The target is the RNA polymerase sigma factor 70 region 4 type 2 domain-containing protein from a Verrucomicrobiota bacterium.

Target sequence: MVGKEATTGLGNTLVDEIEARNVWGFQISVSAPKQNLAQLYRFCFLMLGDSGKAQEVFQRTLHEAARRAAREGLPNERFWLFRDARWRCLEASETDLQAEPLEIEEQEITAGTASQIERLEPIQLAIWISAAPEPQRTALAFFYLDEFDHREIADLAELKLSELSRLLAVGRRQFQAWLGATFPERPPV

Starting minibinder sequence: SNFNKQLKLKDSIFDLLEDEDKDVDKEVEEFRKEIEKVDDESFREFLRKILDAVIEVRKIRQQ

Predicted structure:
């Protein structure tokens, strides 16, 4: 069957594999040119589900990064930025009531699923992701951001790669169930 | 000091996020001119990245 990392058809140039394969079976992204610092805002938006709060964290993270860059440089700038932003997002969201962990039947991917994804607005995705408990929220936000490969996401989220893979598999089932509830299959006319 | 002046420039760039005008081209051009006056090349480059990101975030939020 599937080898763990042995099914590495990913062969992984980081960007191409994520875009070409989409771990979720769909190409969903908040959308942006990769490696643009606006991706930091998009990450905060997915984590917080609120554009105003996302702007605040984005500004605070870049403000501190610029302050450090002016004095002493900022090694591993890209990773530093997203780690700092993640921490600030966790502080800003406080300890929220976690979403009820529901046992969700795996749903088959259909042509209706693709149509549901096309109707999805970024704010709807962000509200859904931001409601997830940690560490699932962080894993989902980084995954849909589509900025980092799985090893990078695991590092940023402070997870083992195997745990990230499990969280994303669970997240896929939850996402499909949520899509079905949000965009029910059209009833007969 | 020069350090404080550079930090004020950065803070002024972020004021663009509060500006609801749909056209800030003049302000952006002034910021680009001020950024090019920064002596340290690494910091100058980082300020360019910040400005570009702020412009993009304005577009995202105004859509």
């Amino acid at each position: 069957m599937v080898g763990k990392e042995a099914t590495t058809g990913l062969g992984n140039t980081l960007v191409d594999e994520i875009e070409a394969r989409n771990v979720w079976g769909f190409q969903i992204s908040v959308s942006a040119p990769k490696q643009n610092l606006a991706q930091l805002y998009r990450f905060c938006f997915l984590m917080l589900g609120d554009s105003g709060k996302a702007q605040e964290v984005f500004q605070r993270t870049l403000h501190e990064a610029a302050r450090r860059a002016a004095r002493e440089g900022l090694p591993n700038e890209r990773f530093w930025l997203f780690r700092d932003a993640r921490w600030r997002c966790l502080e800003a969201s406080e300890t929220d009531l976690q979403a009820e962990p529901l046992e969700i039947e795996e749903q088959e991917i259909t042509a209706g699923t693709a149509s549901q994804i096309e109707r999805l607005e970024p704010i709807q995705l962000a509200i859904w992701i931001s409601a997830a408990p940690e560490p699932q929220r962080t894993a989902l936000a980084f995954f849909y951001l589509d900025e980092f490969d799985h090893r990078e996401i695991a590092d940023l989220a402070e997870l083992k790669l195997s745990e990230l893979s499990r969280l994303l598999a669970v997240g896929r089932r939850q996402f499909q169930a949520w899509l079905g509830a949000t965009f029910p299959e059209r009833p007969p006319v | 000091s020069n350090f404080n002046k550079q930090l004020k420039l950065k803070d002024s760039i972020f004021d663009l996020l509060e500006d609801e005008d749909k056209d800030v081209d003049k302000e952006v051009e002034e910021f680009r001119k001020e950024i090019e006056k920064v002596d340290d090349e690494s910091f100058r480059e980082f300020l360019r990245k910040i400005l570009d990101a702020v412009i993009e975030v304005r577009k995202i939020r105004q859509q």

All structures and binding outcomes here are computed predictions, not measurements.

## Design 1: K10Y

The predicted binding call for K10Y is a large loss. In the starting design, K10 on binder helix 1 hydrogen-bonds to target H63 and lies against both H63 and A66. With tyrosine there, the binder cannot be placed reliably on the target. A rigid ring may be unable to reproduce the reach of lysine's flexible chain and polar tip. The starting design remains the incumbent, the best design so far.

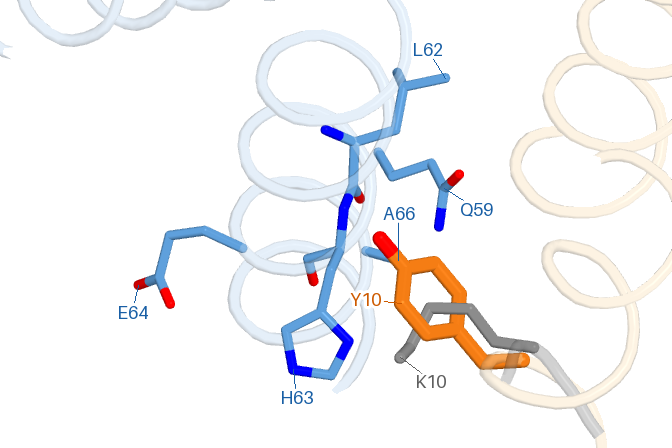
K10Y is overlaid on the earlier pose, with the old side chain in gray, the new one in orange and target Q59, L62, H63, E64 and A66 in blue. These views use one predicted model apiece and draw its polar contacts as dashes; only those that persist from model to model count as bonds in the text.

## Design 2: V57L

Adding V57L to the binder should make binding much weaker. V57, on helix 3, nestles among target A38, Y41 and F58, whereas the leucine variant finds no dependable binding arrangement. Both side chains are hydrophobic, so the likely issue is fit: this patch seems to suit the size and branching of valine. The change is dropped.

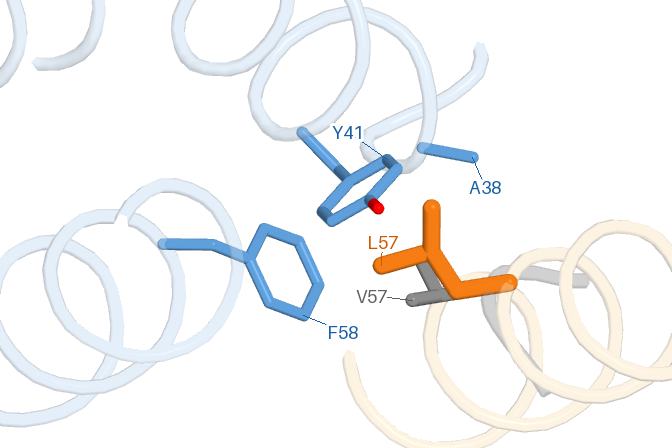
V57L is superimposed on the earlier pose beside target A38, Y41 and F58.

## Design 3: F46Y

Against this target, F46Y is predicted to be unfavorable. F46 on binder helix 3 touches target A65, A66 and E77. Tyrosine keeps these contacts, reaches A69 and hydrogen-bonds to E77, while binder F43 loses touch with A69. The contacts alone do not explain the loss, although taking a hydroxyl out of water can cost more than a new hydrogen bond repays. The incumbent stands.

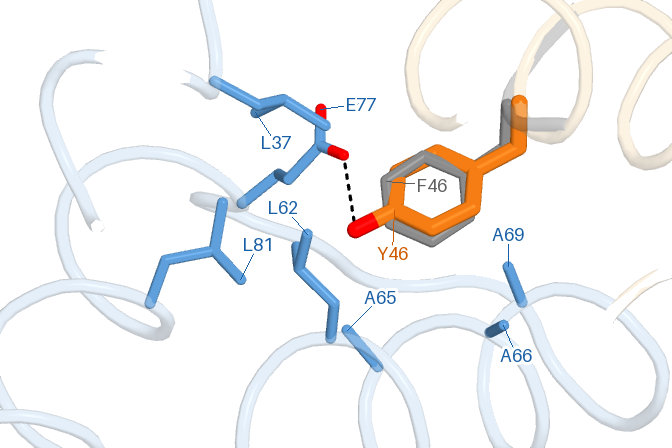
F46Y is shown with nearby target residues including A65, A66, A69 and E77.

## Design 4: F43W

The F43W variant shows better predicted binding. At this helix 3 position, tryptophan covers the same target residues as phenylalanine: A66, A69 and A70. Alanines leave a low, nonpolar stretch on a helix, and the broader indole ring plausibly covers it more fully. The gain comes even though binder F3 loses its contact with target R71. F43W is carried forward in the new incumbent.

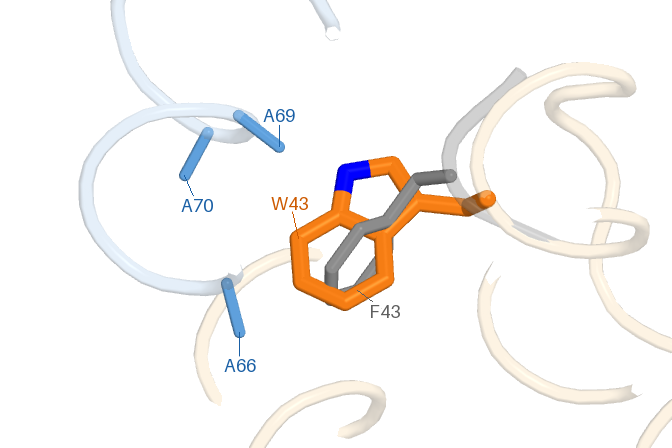
F43W is shown against target A66, A69 and A70.

## Design 5: K49L

In the computational screen, K49L is predicted to weaken binding sharply. In the incumbent, K49 on helix 3 rests against target L37. Leucine might seem a natural partner for another leucine, yet the variant yields no trustworthy model of the complex. Lysine's charge or its long, slender shape may matter, though the L37 contact alone cannot say which. K49 stays.

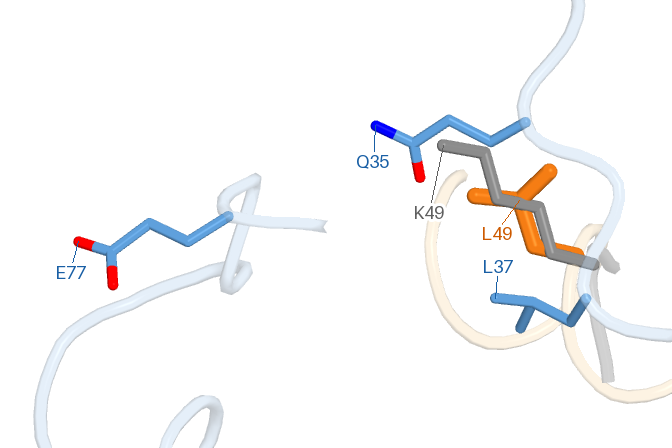
K49L appears with target Q35, L37 and E77.

## Design 6: V57G

For V57G, the computed call is a heavy loss of binding. Glycine removes the helix 3 side chain that sits among target A38, Y41 and F58, and the binder's placement becomes uncertain. The change probably leaves a gap and may also loosen the helix. Together with V57L, it suggests a site with little tolerance for either more or less volume. The incumbent keeps its valine.

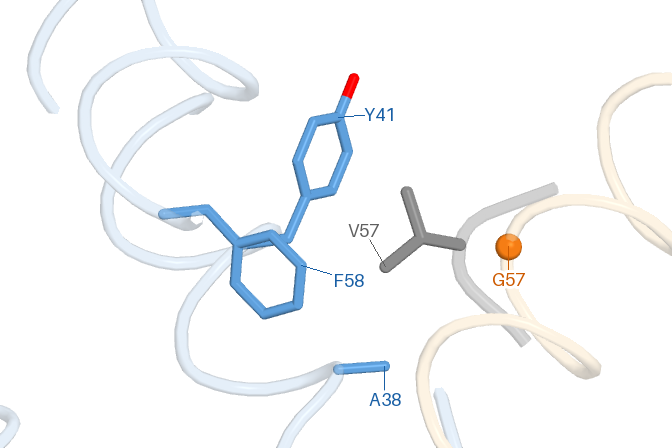
V57G is laid over the earlier pose next to target A38, Y41 and F58.

## Design 7: L17M

Introducing L17M is expected to make binding weaker. Methionine on helix 1 meets target Q55, F58 and Q59, just as leucine does. Elsewhere, binder R61 gains a hydrogen bond to the backbone of target S51, and binder A53 loses contact with target F58. That lost packing, or the cost of ordering a more flexible side chain, could account for the result. L17 is retained.

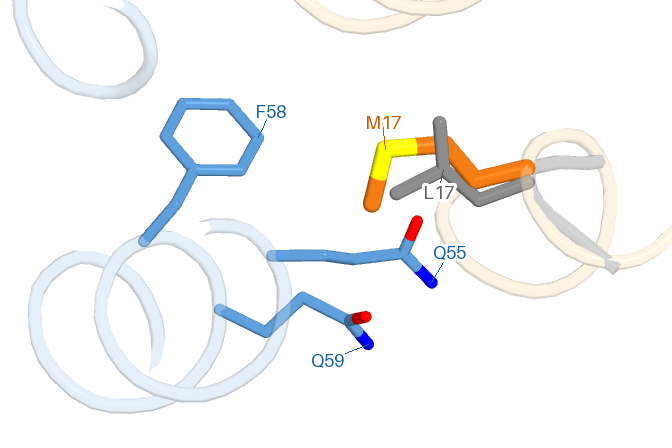
L17M is shown alongside target Q55, F58 and Q59.

## Design 8: F3K

F3K is modelled as strongly unfavorable for this target. F3, near the start of binder helix 1, leans on target A70, but lysine makes no lasting contact there. The binder shifts position, and its A53 parts from target F58. The ring therefore seems to hold this end of the interface in a way that a charged chain cannot. The change is discarded.

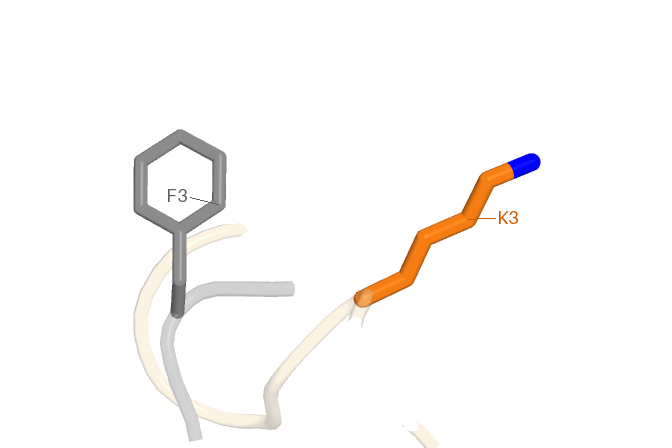
F3K is shown with the old binder overlaid on the new pose and no target residue near enough to draw.

## Design 9: F46I

The screen predicts that F46I greatly weakens binding. In the incumbent, F46 on helix 3 lies against target A65, A66 and the loop residue L74. With isoleucine, no convincing bound arrangement emerges. Hydrophobicity alone appears insufficient here, perhaps because a short, branched side chain lacks the reach and flat face of a ring. The incumbent is unchanged.

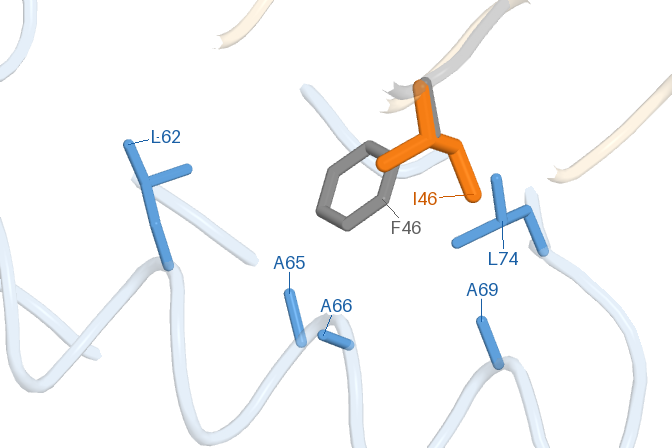
F46I is superimposed on the earlier pose among target L62, A65, A66, A69 and L74.

## Design 10: F46W

The F46W variant shows essentially unchanged binding in the prediction. Tryptophan keeps the contact with target A65 but trades A66 and L74 for L37 and L62, while binder W43 loses target A70. These exchanges may roughly cancel. Taken together, the variants suggest that position 46 prefers an aromatic ring without tyrosine's hydroxyl. With no clear gain, the incumbent keeps F46.

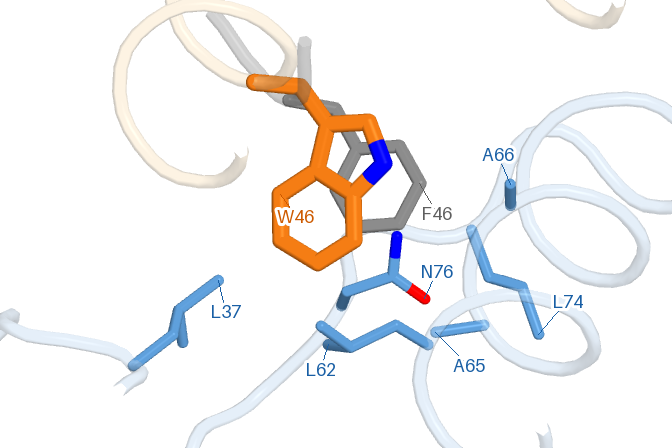
F46W appears with target L37, L62, A65, A66, L74 and N76.

## Design 11: F14H

The binding call for F14H is a steep predicted loss. F14 on binder helix 1 presses against target Q59 and L62, and the histidine variant has no well-defined position on the target. Histidine is also a ring, but it is smaller and much more polar, which probably makes it a poor cover for L62. F14 remains.

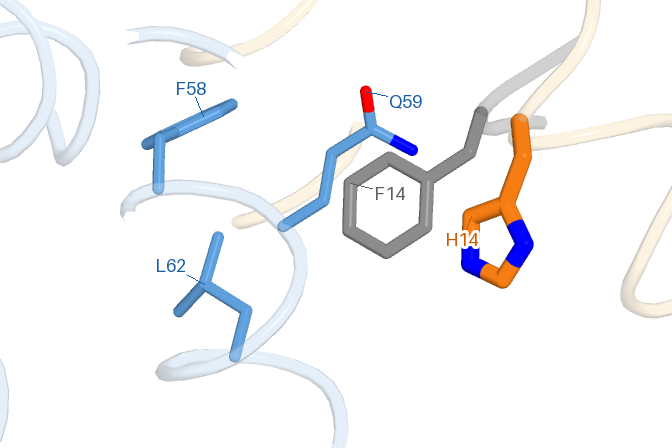
F14H is overlaid on the earlier pose near target F58, Q59 and L62.

## Design 12: Q6F

Adding Q6F to the binder is expected to make binding tighter. Q6 on helix 1 has no consistent contact with the target, whereas phenylalanine reaches target A66, and binder F3 now also touches A66 and R67. In exchange, binder K10 gives up target A66, and binder L17 gives up target F58 and Q59. The likely benefit is fuller nonpolar coverage of the alanine patch already engaged by binder W43 and F46. Q6F joins F43W in the new incumbent.

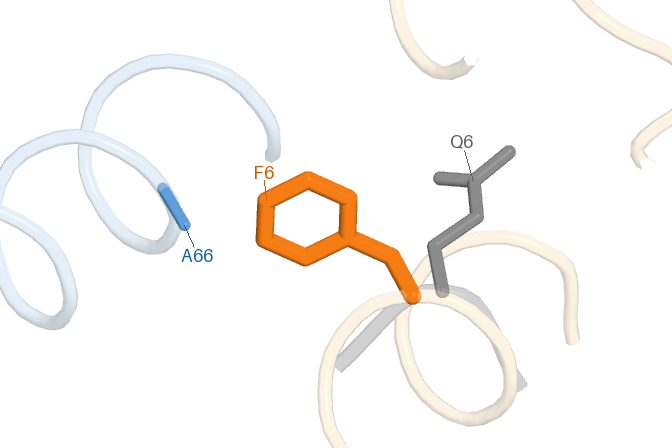
Q6F is shown beside target A66.

## Design 13: Q63Y

Against the target, Q63Y has almost no predicted effect. Q63, in the loop at the binder's C-terminus, makes no persistent contact. Tyrosine reaches target F26, and binder E18 gains a hydrogen bond to target Q55. The added contacts bring no evident benefit, possibly because a mobile chain end and an exposed polar pair contribute little. The change is not carried forward.

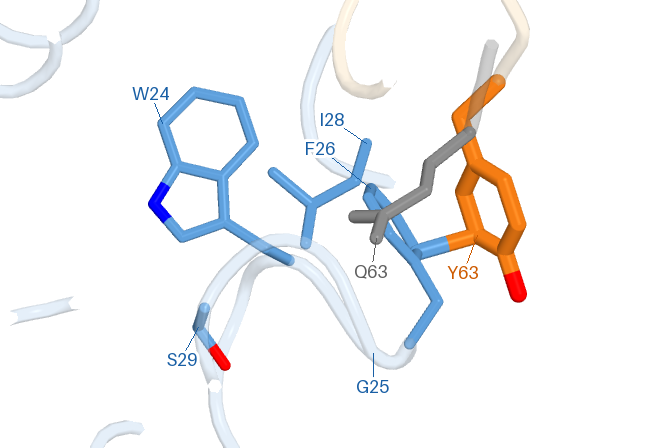
Q63Y appears with target W24, G25, F26, I28 and S29.

## Design 14: R61W

The R61W variant shows far poorer modelled binding. R61 on binder helix 3 lies along target Y41 and hydrogen-bonds to target Q55. With tryptophan, the complex is no longer predicted with any assurance. Arginine can lie against a ring while donating hydrogen bonds from its tip, a combination that a bulky indole probably cannot match in this space. The incumbent holds.

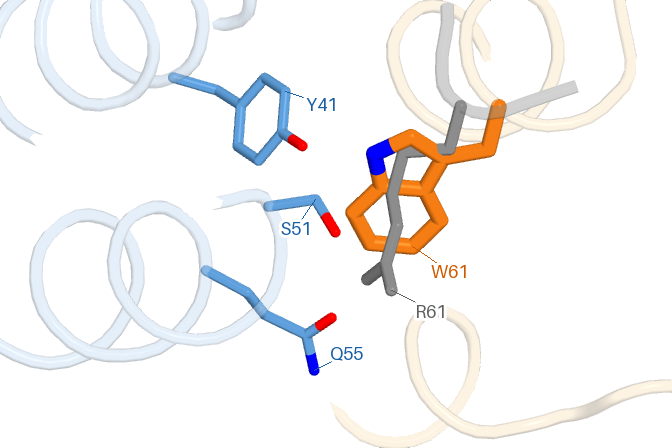
R61W is laid over the earlier pose beside target Y41, S51 and Q55.

## Design 15: S42N

In the screen, S42N is predicted to leave binding about the same. Neither serine nor asparagine at this helix 3 position keeps in touch with the target. A neutral result is consistent with exchanging small polar residues outside the contact surface. The incumbent retains S42.

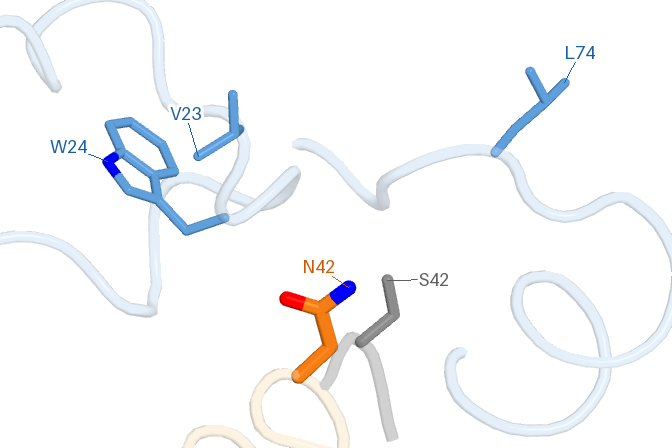
S42N is shown with target V23, W24 and L74.

## Design 16: K49W

The computed binding call for K49W is a large loss. Lysine on helix 3 touches target L37, while the tryptophan variant settles into no reliable position. Both leucine and tryptophan fare badly here, which suggests that the site needs lysine's charge or flexibility more than added hydrophobic surface. K49 forms a salt bridge with target E77 in the starting design, but the incumbent lacks that pairing, so a role for charge is uncertain. K49 is kept.

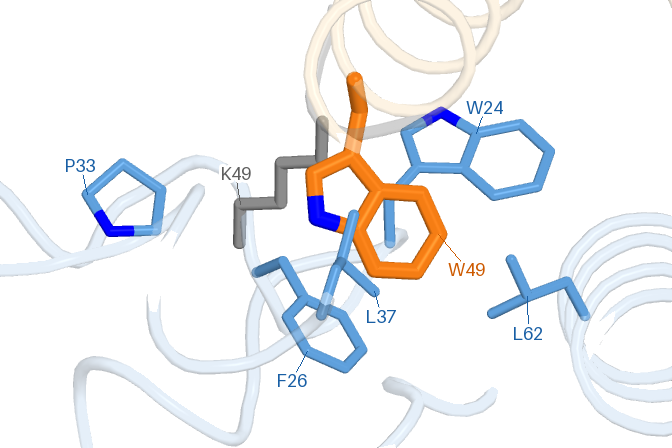
K49W appears among target W24, F26, P33, L37 and L62.

## The final design and the target's preferences

The best design overall is design 12, which carries Q6F and F43W. It is predicted to bind far better than the starting design, and its interface is modelled with confidence.

Final sequence: SNFNKFLKLKDSIFDLLEDEDKDVDKEVEEFRKEIEKVDDESWREFLRKILDAVIEVRKIRQQ

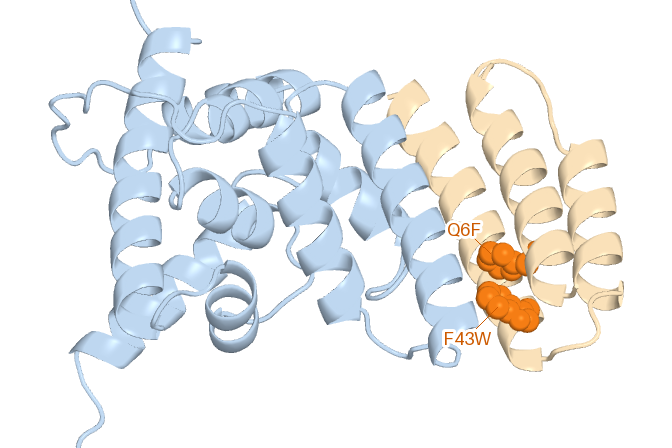
The whole final complex shows the target in pale blue and the binder in pale orange, with the side chains introduced by Q6F and F43W as orange spheres.

The predictions favor aromatic side chains over the target's alanine-rich stretch of A65, A66, A69 and A70. Binder F3, F6, W43 and F46 supply that cover, and both improvements add ring surface there. Position 46 accepts phenylalanine or tryptophan, but does worse with tyrosine and much worse with isoleucine.

Further along the interface, they favor closely fitted nonpolar residues: binder F14 against target Q59 and L62, leucine over methionine at binder position 17, and binder V57 among target A38, Y41 and F58. Long, positively charged side chains are preferred at binder K10, K49 and R61, which meet target H63, L37 and the Y41 and Q55 pair, respectively. Binder A53, E56 and I60 complete the interface, with E56 forming a salt bridge to target R42, but their preferences are untested.

The predictions argue against replacing those basic residues with hydrophobic ones, putting charged or polar side chains at binder positions 3 and 14, or changing the size of V57. They also caution against judging a change by its new contacts alone, since an added hydrogen bond can accompany unchanged or weaker predicted binding.